# Tuning a minibinder against a chytrid SCP2 domain

The target is an SCP2 domain-containing protein from Chytridiomycetes, and the sequence shown may be a single domain of it.

Target sequence: MSVDVAGFQSSAVFSEIKAGIDAADQAKKDAIAKKAKAVFQFDVKNSSGTVQTWTLNLKNDVGVAPAAPASKPDIVISISDKDFVDLAAGKLNGQKAFMGGKLKIKGNMMLATKLDAILKDLKPKSKL

Starting minibinder, 67 residues: SREEEREGRRFLRRLHSEAKEDLREDGLSRAEAIRRAREEAFKTYVVMSKPSPELREKMRRFARRLQ

Backbone model:
Amino acid sequence: MSVDVAGFQSSAVFSEIKAGIDAADQAKKDAIAKKAKAVFQFDVKNSSGTVQTWTLNLKNDVGVAPAAPASKPDIVISISDKDFVDLAAGKLNGQKAFMGGKLKIKGNMMLATKLDAILKDLKPKSKL
Amino acid sequence: SREEEREGRRFLRRLHSEAKEDLREDGLSRAEAIRRAREEAFKTYVVMSKPSPELREKMRRFARRLQ
Repeated sequence: MSVDVAGFQSSAVFSEIKAGIDAADQAKKDAIAKKAKAVFQFDVKNSSGTVQTWTLNLKNDVGVAPAAPASKPDIVISISDKDFVDLAAGKLNGQKAFMGGKLKIKGNMMLATKLDAILKDLKPKSKL
Repeated sequence: SREEEREGRRFLRRLHSEAKEDLREDGLSRAEAIRRAREEAFKTYVVMSKPSPELREKMRRFARRLQ
């Protein structure tokens, strides 16, 4: 059930997201899925150059996995391990990251605009 | 403002370029990818930047010329 992957600081971010999902009742999960209606793939590259994929399913089977999705994702986000942690902590602005080349997007770009709000709803430790 | 216009153009160029590449990888012709990417880029720009009506129209005209 762990989403931790050795060598990635992003493991902590995805573990917090998973904990938020696991704590949420079905009504909250349904609300999040209704808002997002998407499967997000994250390709995260660490300082050693290793790329790890996480999937955040916010469509039909709300959950997080340290693996590629079984079907085509609605969006693929490519980012470095450090930049992803900074983005999740609010230290890096998503639009600036995109414009600066730190964040690469394939698929429905509109979904990336929703991600910050969705992650705040799922990360009780990062917010009230 | 002049700064908002510059930022909008830079953002639209980048949004368009990445959407075009994505559409080409999905098998669309260059011409179709260019056209479809214009629509996607402009929609995303409007949602993210929430431009005034005047700025929005300027950026719509700009987006229609993207290659």

The target's site combines a hydrophobic patch, formed by Phe98, Met99, Met109 and Met110, with polar neighbours such as Gln95 and Thr113 and a positively charged flank of Lys72, Lys104 and Lys106. The binder meets it with two helices. Every effect on binding described here, like every structure, is computed rather than measured.

Each variant is built on the incumbent, the best design so far, and compared with it. Replacements always belong to the binder, while residues numbered above 67 belong to the target.

1. Predicted affinity after L15A + D22N + K43R + V47L stands below that of the starting design, which remains the incumbent. Originally, binder Leu15 rests against target Phe98 and Met109, Asp22 forms a salt bridge with Lys106, and Val47 meets Met110, which Lys43 only grazes. The variant cannot be placed reliably on the target. Lost hydrophobic bulk and lost charge are both plausible causes.

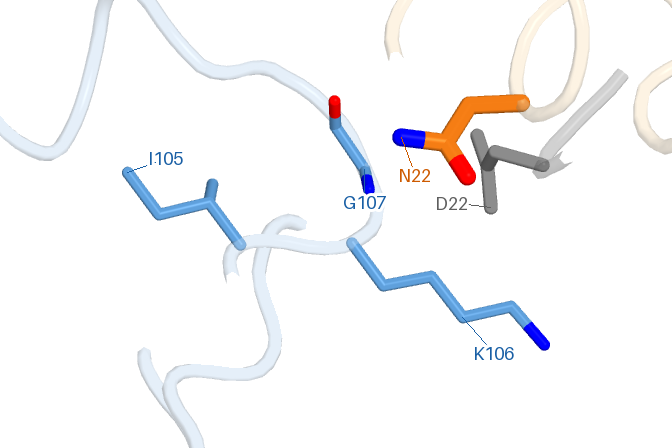
D22N near target Ile105, Lys106 and Gly107, with the old side chain in gray, the new one in orange and target residues in blue. Each close-up shows one of several predicted models, with close polar atoms joined by dashes; only those that persist from model to model count as bonds in the text.

2. Set against the incumbent, R14I + L15I + E18Y + D26E is predicted to bind worse. All four positions lie on the first helix, where Arg14 hydrogen-bonds to the target backbone at Phe98 and Met99, Leu15 and Glu18 touch Phe98, and Asp26 pairs with Lys72. An isoleucine side chain cannot make arginine's hydrogen bonds, but with no dependable model of the complex, the cause stays open.

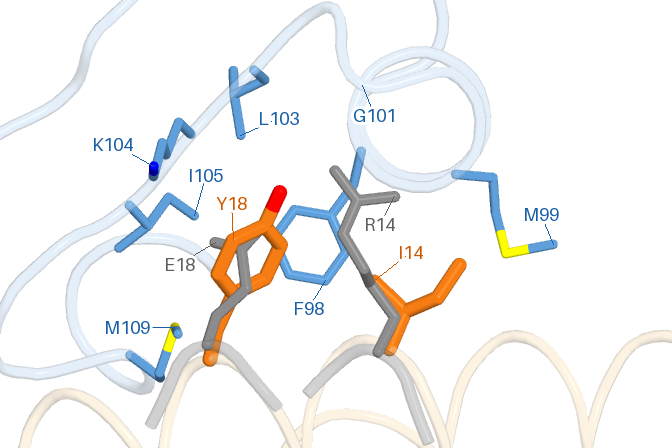
R14I and E18Y with target residues including Phe98, Met99, Lys104 and Ile105.

3. After F11I, the binder is expected to bind much as before, and the incumbent stays. On the first helix, Phe11 covers target Gln95, Phe98 and Met99, whereas the smaller isoleucine reaches only Met99. The binder shifts, losing packing from Arg14 and Glu18 while gaining salt bridges from Asp22 to Lys104 and from Asp26 to Lys106. These changes may roughly cancel.

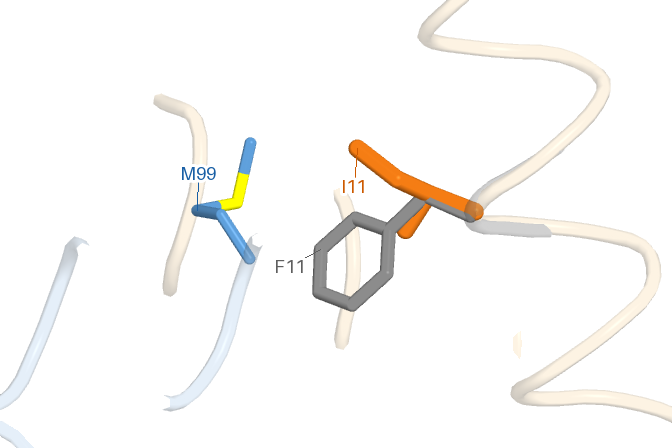
F11I beside target Met99, with the old binder laid onto the new pose.

4. Modelled binding under R10T + R14M + L15N + E25D is severely impaired. In the incumbent, Arg10 skims target Met99, Arg14 and Leu15 both engage Phe98, and Glu25 pairs with Lys106. No trustworthy arrangement emerges for the variant. Putting polar asparagine against a hydrophobic patch while removing arginine's hydrogen bonds could be costly, though no single replacement can be blamed.

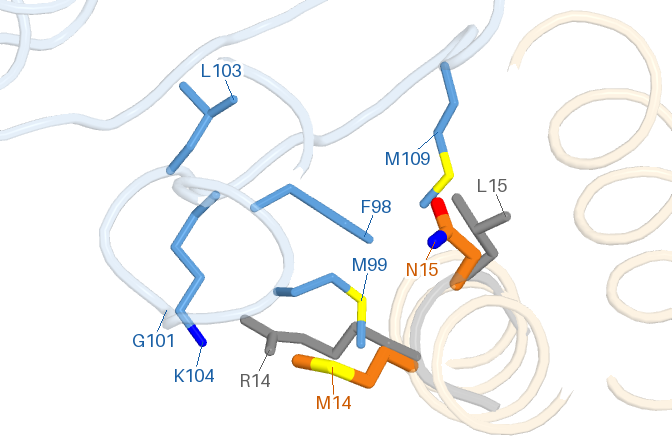
R14M and L15N near target Phe98, Met99 and Met109, with the variant laid onto the earlier design's pose.

5. Introducing L15F into the binder lowers its predicted affinity. Leucine sits against target Phe98 and Met109, and with phenylalanine in its place the binder's position becomes uncertain. Both side chains are hydrophobic, so the likely problem is shape: a larger, rigid ring may not fit this space.

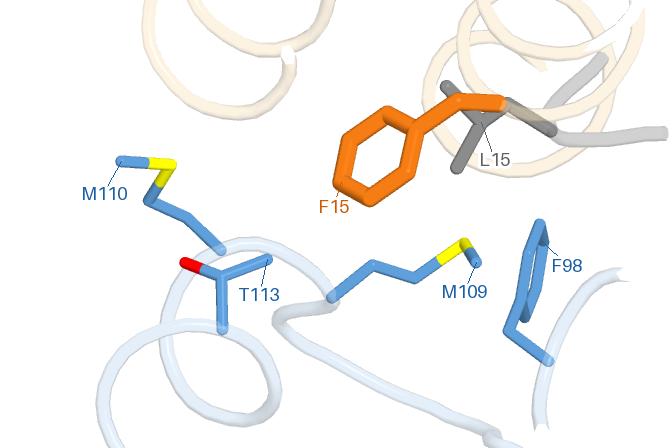
L15F with target Phe98, Met109, Met110 and Thr113.

6. With T44V, the target is predicted to be held far more tightly, and this variant becomes the incumbent. Thr44, on the second helix, only brushes target Met109, Met110 and Thr113, but valine settles against both methionines. Exchanging a hydroxyl for a methyl keeps the size and probably avoids burying a polar group among greasy ones. The gain comes even though binder Asp22 loses its salt bridge to Lys106 and Met48 loses contact with Gln95.

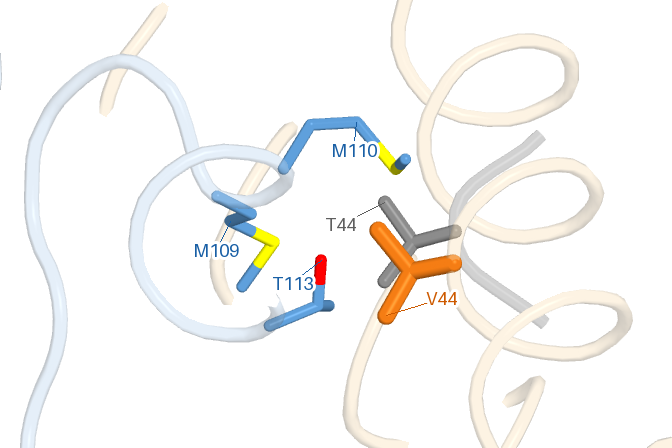
T44V with target Met109, Met110 and Thr113.

7. Computed affinity after R14N + M48T stands far below the incumbent's. Asn14 still touches target Phe98 and Met99 but lacks arginine's hydrogen bonds to their backbone. On the second helix, Thr48 keeps methionine's contact with Thr113 using a much smaller side chain. Either shortening could matter, and new contacts from binder Glu18 and Ala19 to Met109 do not make up the loss.

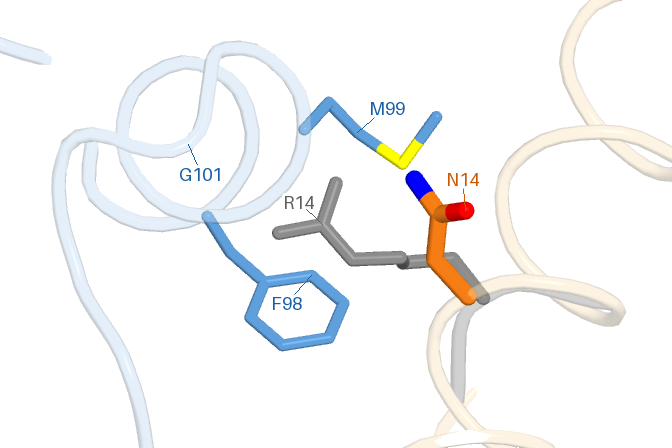
R14N with target Phe98, Met99 and Gly101.

8. Compared with the incumbent, R14W gives much worse predicted binding. The variant has no reliable placement, so its contacts are unknown. Arginine offers a slender chain to lie along target Phe98 and Met99 and a polar tip to bond with their backbone, a combination that bulky tryptophan presumably cannot reproduce.

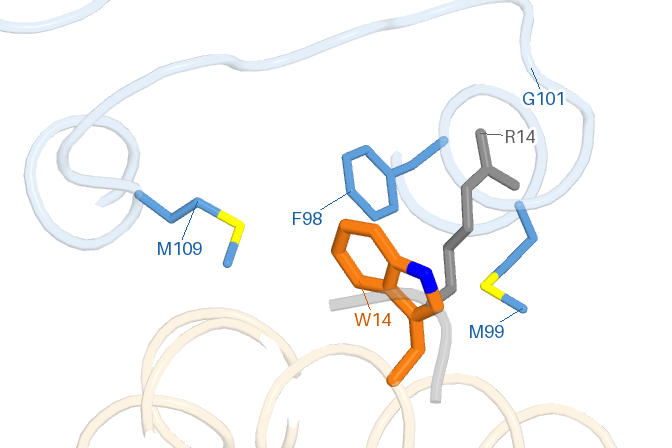
R14W with target Phe98, Met99, Gly101 and Met109.

9. After R10Y + R14E + E18R + E21Q, the binder is predicted to bind about as before, so the incumbent is kept. The binder repositions, with Glu14 losing hold of target Phe98 and Met99 and Gln21 giving up glutamate's salt bridge to Lys104. Meanwhile Tyr10 leans on Met99, and Arg18 keeps the Phe98 contact while adding Met109 and a hydrogen bond to the Ile105 backbone. Contacts elsewhere can apparently stand in for those of position 14.

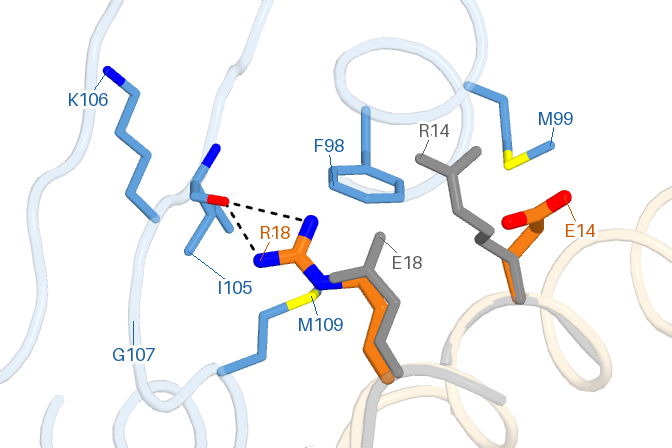
E18R and R14E near target Phe98, Met99, Ile105 and Met109, with the old binder laid onto the new pose.

10. Predicted binding under A19T + E25D is greatly impaired. Position 19, on the first helix, hardly reaches target Met109 with either side chain. Asp25 keeps glutamate's charge but is one carbon shorter, and the salt bridge to Lys106 disappears. Binder Glu40 also loses its packing and backbone hydrogen bond with Met109. Shorter reach at 25 or added bulk at 19 could be responsible.

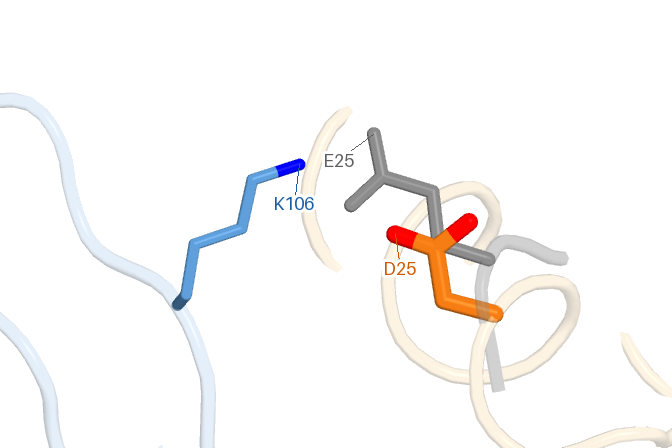
E25D beside target Lys106.

11. Introducing E18Y + D22F lowers the binder's computed affinity. Tyr18 extends its contacts beyond target Phe98 to Lys104 and Ile105. Phe22 lies against Lys106 and Gly107 but cannot keep aspartate's hydrogen bond to the Gly107 backbone. Extra aromatic surface seems a poor trade for polar groups beside these lysines.

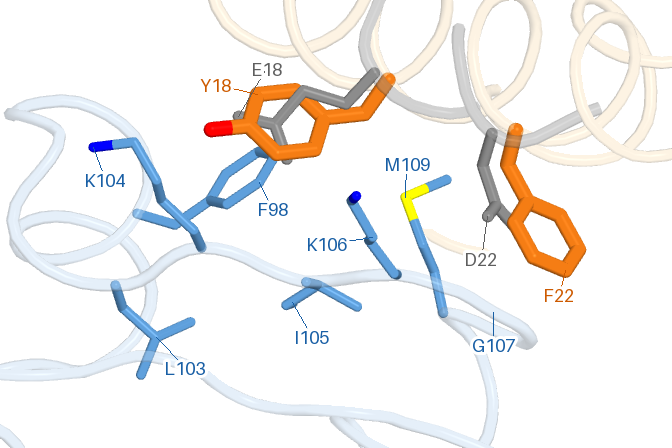
E18Y and D22F with target residues including Phe98, Lys104, Ile105, Lys106 and Gly107.

12. Should R10S + E18L be adopted, the target is expected to be held more weakly. Local contacts explain little: position 10 still only grazes target Met99, and position 18 still meets Phe98. Farther away, binder Glu40 lets go of Met109, which may outweigh new contacts from Lys43 to Met110 and from Met48 to Gln95.

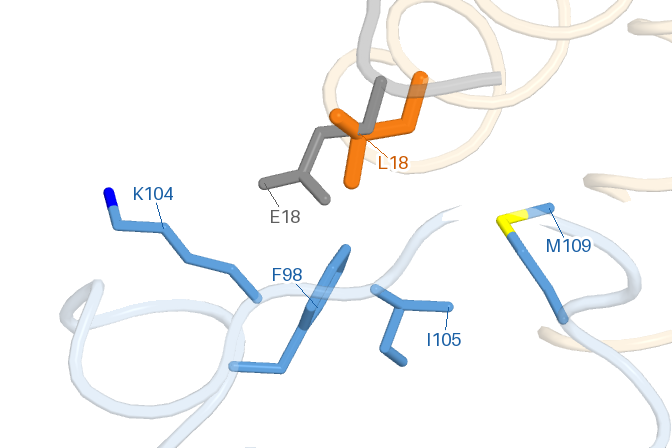
E18L with target Phe98, Lys104, Ile105 and Met109.

13. Predicted affinity after R14K + M48W stands above the incumbent's, and both replacements are carried forward. Where Met48 touches only target Thr113, tryptophan spreads across Gly94, Gln95, Phe98, Ala112 and Thr113, and neighbouring Ser49 gains a hydrogen bond to Gln95. Lys14 stays against Phe98 and Met99 without arginine's backbone bonds. The broad indole ring is the likelier source of the gain, although the pair does not isolate it.

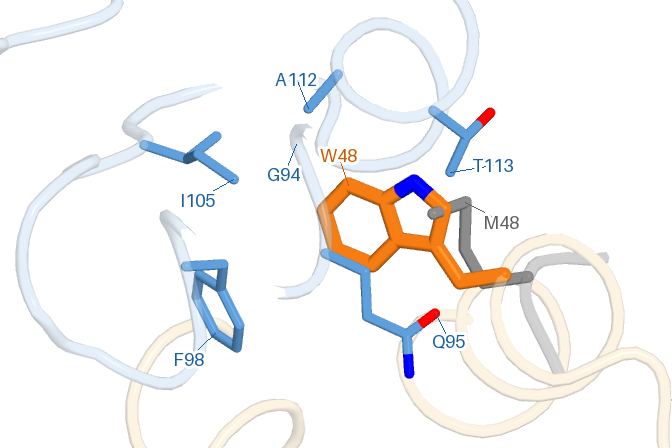
M48W with target Gly94, Gln95, Phe98, Ile105, Ala112 and Thr113.

14. Against the incumbent, S49A comes out about equivalent in modelled binding and is not kept. Removing the hydroxyl from this second-helix residue ends its hydrogen bond to target Gln95. That bond seems to be worth little, perhaps because water serves both partners about as well.

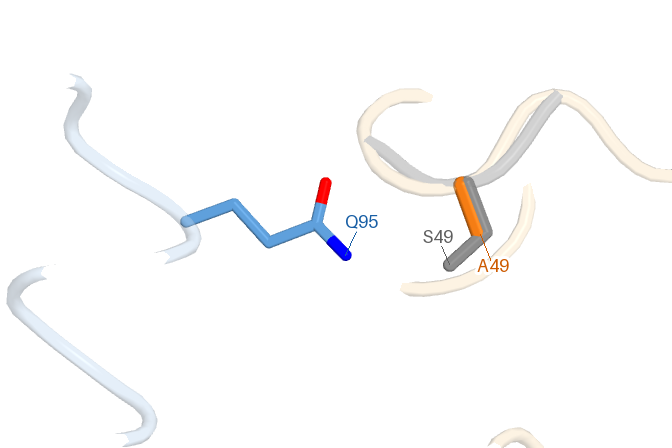
S49A beside target Gln95.

15. After E18L + D22Q + E40Q + W48F, the binder is expected to bind far more loosely. Phe48 retains target Gln95 and Thr113 but gives up Gly94, Phe98 and Ala112. Gln40, also on the second helix, loses glutamate's packing and backbone hydrogen bond with Met109. These losses are the more plausible causes, since Leu18 adds hydrophobic contacts and Gln22 preserves the bond to Gly107.

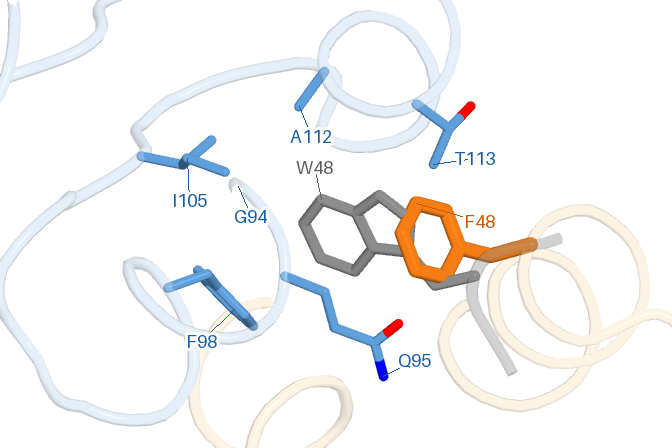
W48F with target Gly94, Gln95, Phe98, Ile105, Ala112 and Thr113.

16. Computed binding under D22F alone is impaired. The ring again lies on target Lys106 and Gly107 at the expense of the backbone hydrogen bond, and a new salt bridge from binder Asp26 to Lys72 does not compensate. This suggests that position 22 needs a polar side chain, and that D22F contributes to the result of variant 11.

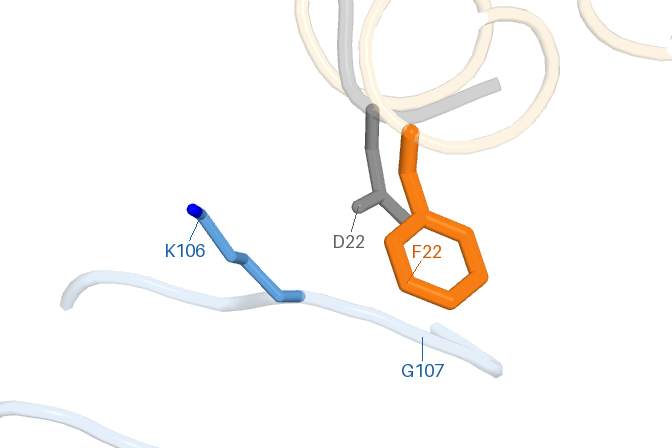
D22F with target Lys106 and Gly107.

17. Introducing F11M + K14R + E18Q + D26E raises predicted affinity, making this variant the incumbent. Met11 keeps target Gln95 and Met99 but releases Phe98, while the restored Arg14 bonds to the Met99 backbone. Gln18 adds contact with Lys104 and a hydrogen bond to the Ile105 backbone, plausibly because its amide can donate a hydrogen where glutamate cannot. The longer Glu26 forms a salt bridge with Lys72, which aspartate scarcely reaches. Any of these may contribute.

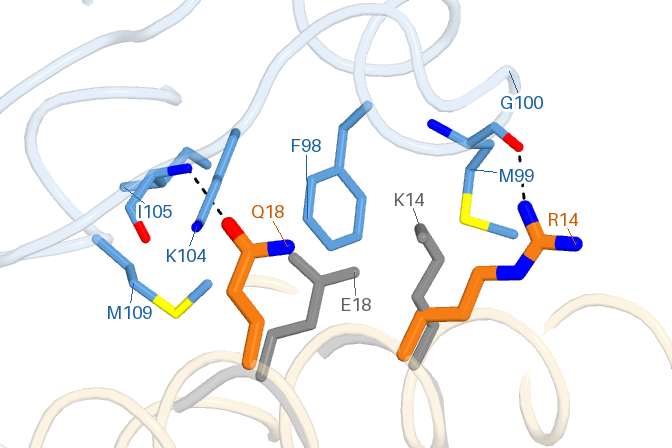
E18Q and K14R with target residues including Phe98, Met99, Lys104 and Ile105.

18. With R10N + R14K + L15A + D22S, the target is predicted to be held about equally tightly, and the incumbent stays. Asn10 retreats from target Met99, Lys14 loses its backbone bond, and Ala15 keeps Phe98 but not Met109. Ser22 preserves the hydrogen bond to Gly107, suggesting that charge is dispensable there. A new contact from binder Lys43 to Met110 may help, but the contacts do not fully explain this tolerance.

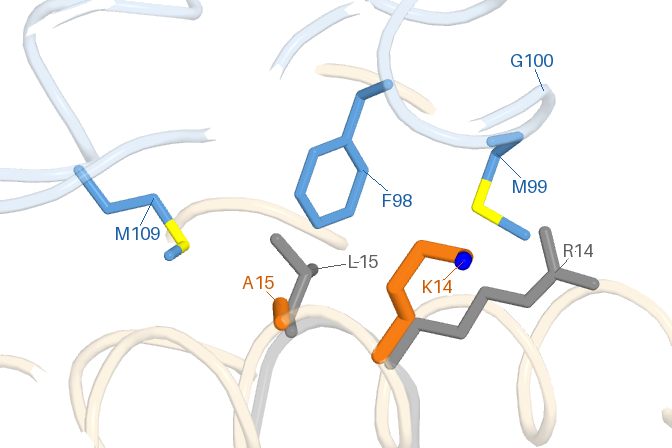
R14K and L15A with target Phe98, Met99, Gly100 and Met109.

19. Modelled affinity after E26P + E40A + V47G + S49A stands below the incumbent's. Pro26 loses the salt bridge to target Lys72, Ala40 no longer engages Met109, and Gly47 gives up valine's packing against Met110 and Thr113. Position 49 remains marginal, while binder Glu25 parts from Lys106. Proline and glycine also tend to destabilize helices, which may compound these losses.

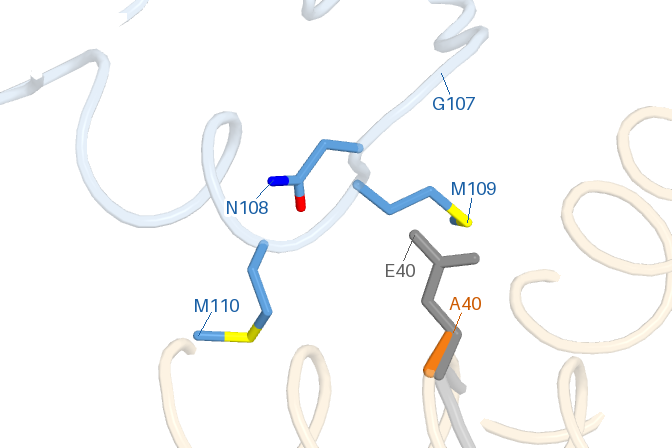
E40A with target Gly107, Asn108, Met109 and Met110.

The best design overall is variant 17, which differs from the start by F11M + E18Q + D26E + T44V + M48W, position 14 having returned to arginine. It is predicted to bind far better than the starting design, and its interface is modelled with confidence.

Final sequence: SREEEREGRRMLRRLHSQAKEDLREEGLSRAEAIRRAREEAFKVYVVWSKPSPELREKMRRFARRLQ

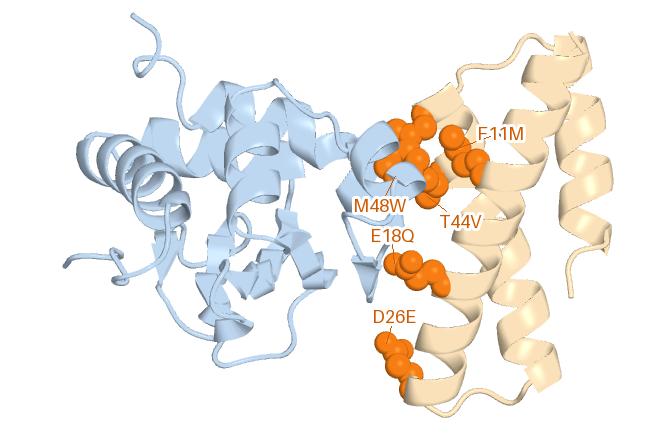
The whole final complex, with the target in pale blue, the binder in pale orange and side chains that differ from the start as orange spheres.

For this target, the predictions favor a hydrophobic face on the binder's second helix. Valine at 44, against target Met109 and Met110, has the clearest support because its benefit appears in a single replacement. Tryptophan at 48 covers the surface between Gln95 and Thr113, with Val47 alongside and Glu40 bonding to the Met109 backbone, although the evidence for these comes from combined replacements.

On the first helix, the predictions favor moderately sized hydrophobic residues at 11 and 15 and a long, flexible arginine or lysine at 14, gathered around target Phe98 and Met99. Farther along, they favor side chains that hydrogen-bond to the target backbone: glutamine at 18 for Ile105, and aspartate or serine at 22 for Gly107. Glutamates at 25 and 26 have the reach to pair with Lys106 and Lys72, while the hydroxyl at 49 appears optional.

The clearest things to avoid are tryptophan at 14 and phenylalanine at 15 or 22, each of which lowers predicted affinity by itself. Shortening Glu25 or trimming positions 40, 47 and 48 also accompanies weaker predicted binding, with less certainty about which replacement is responsible.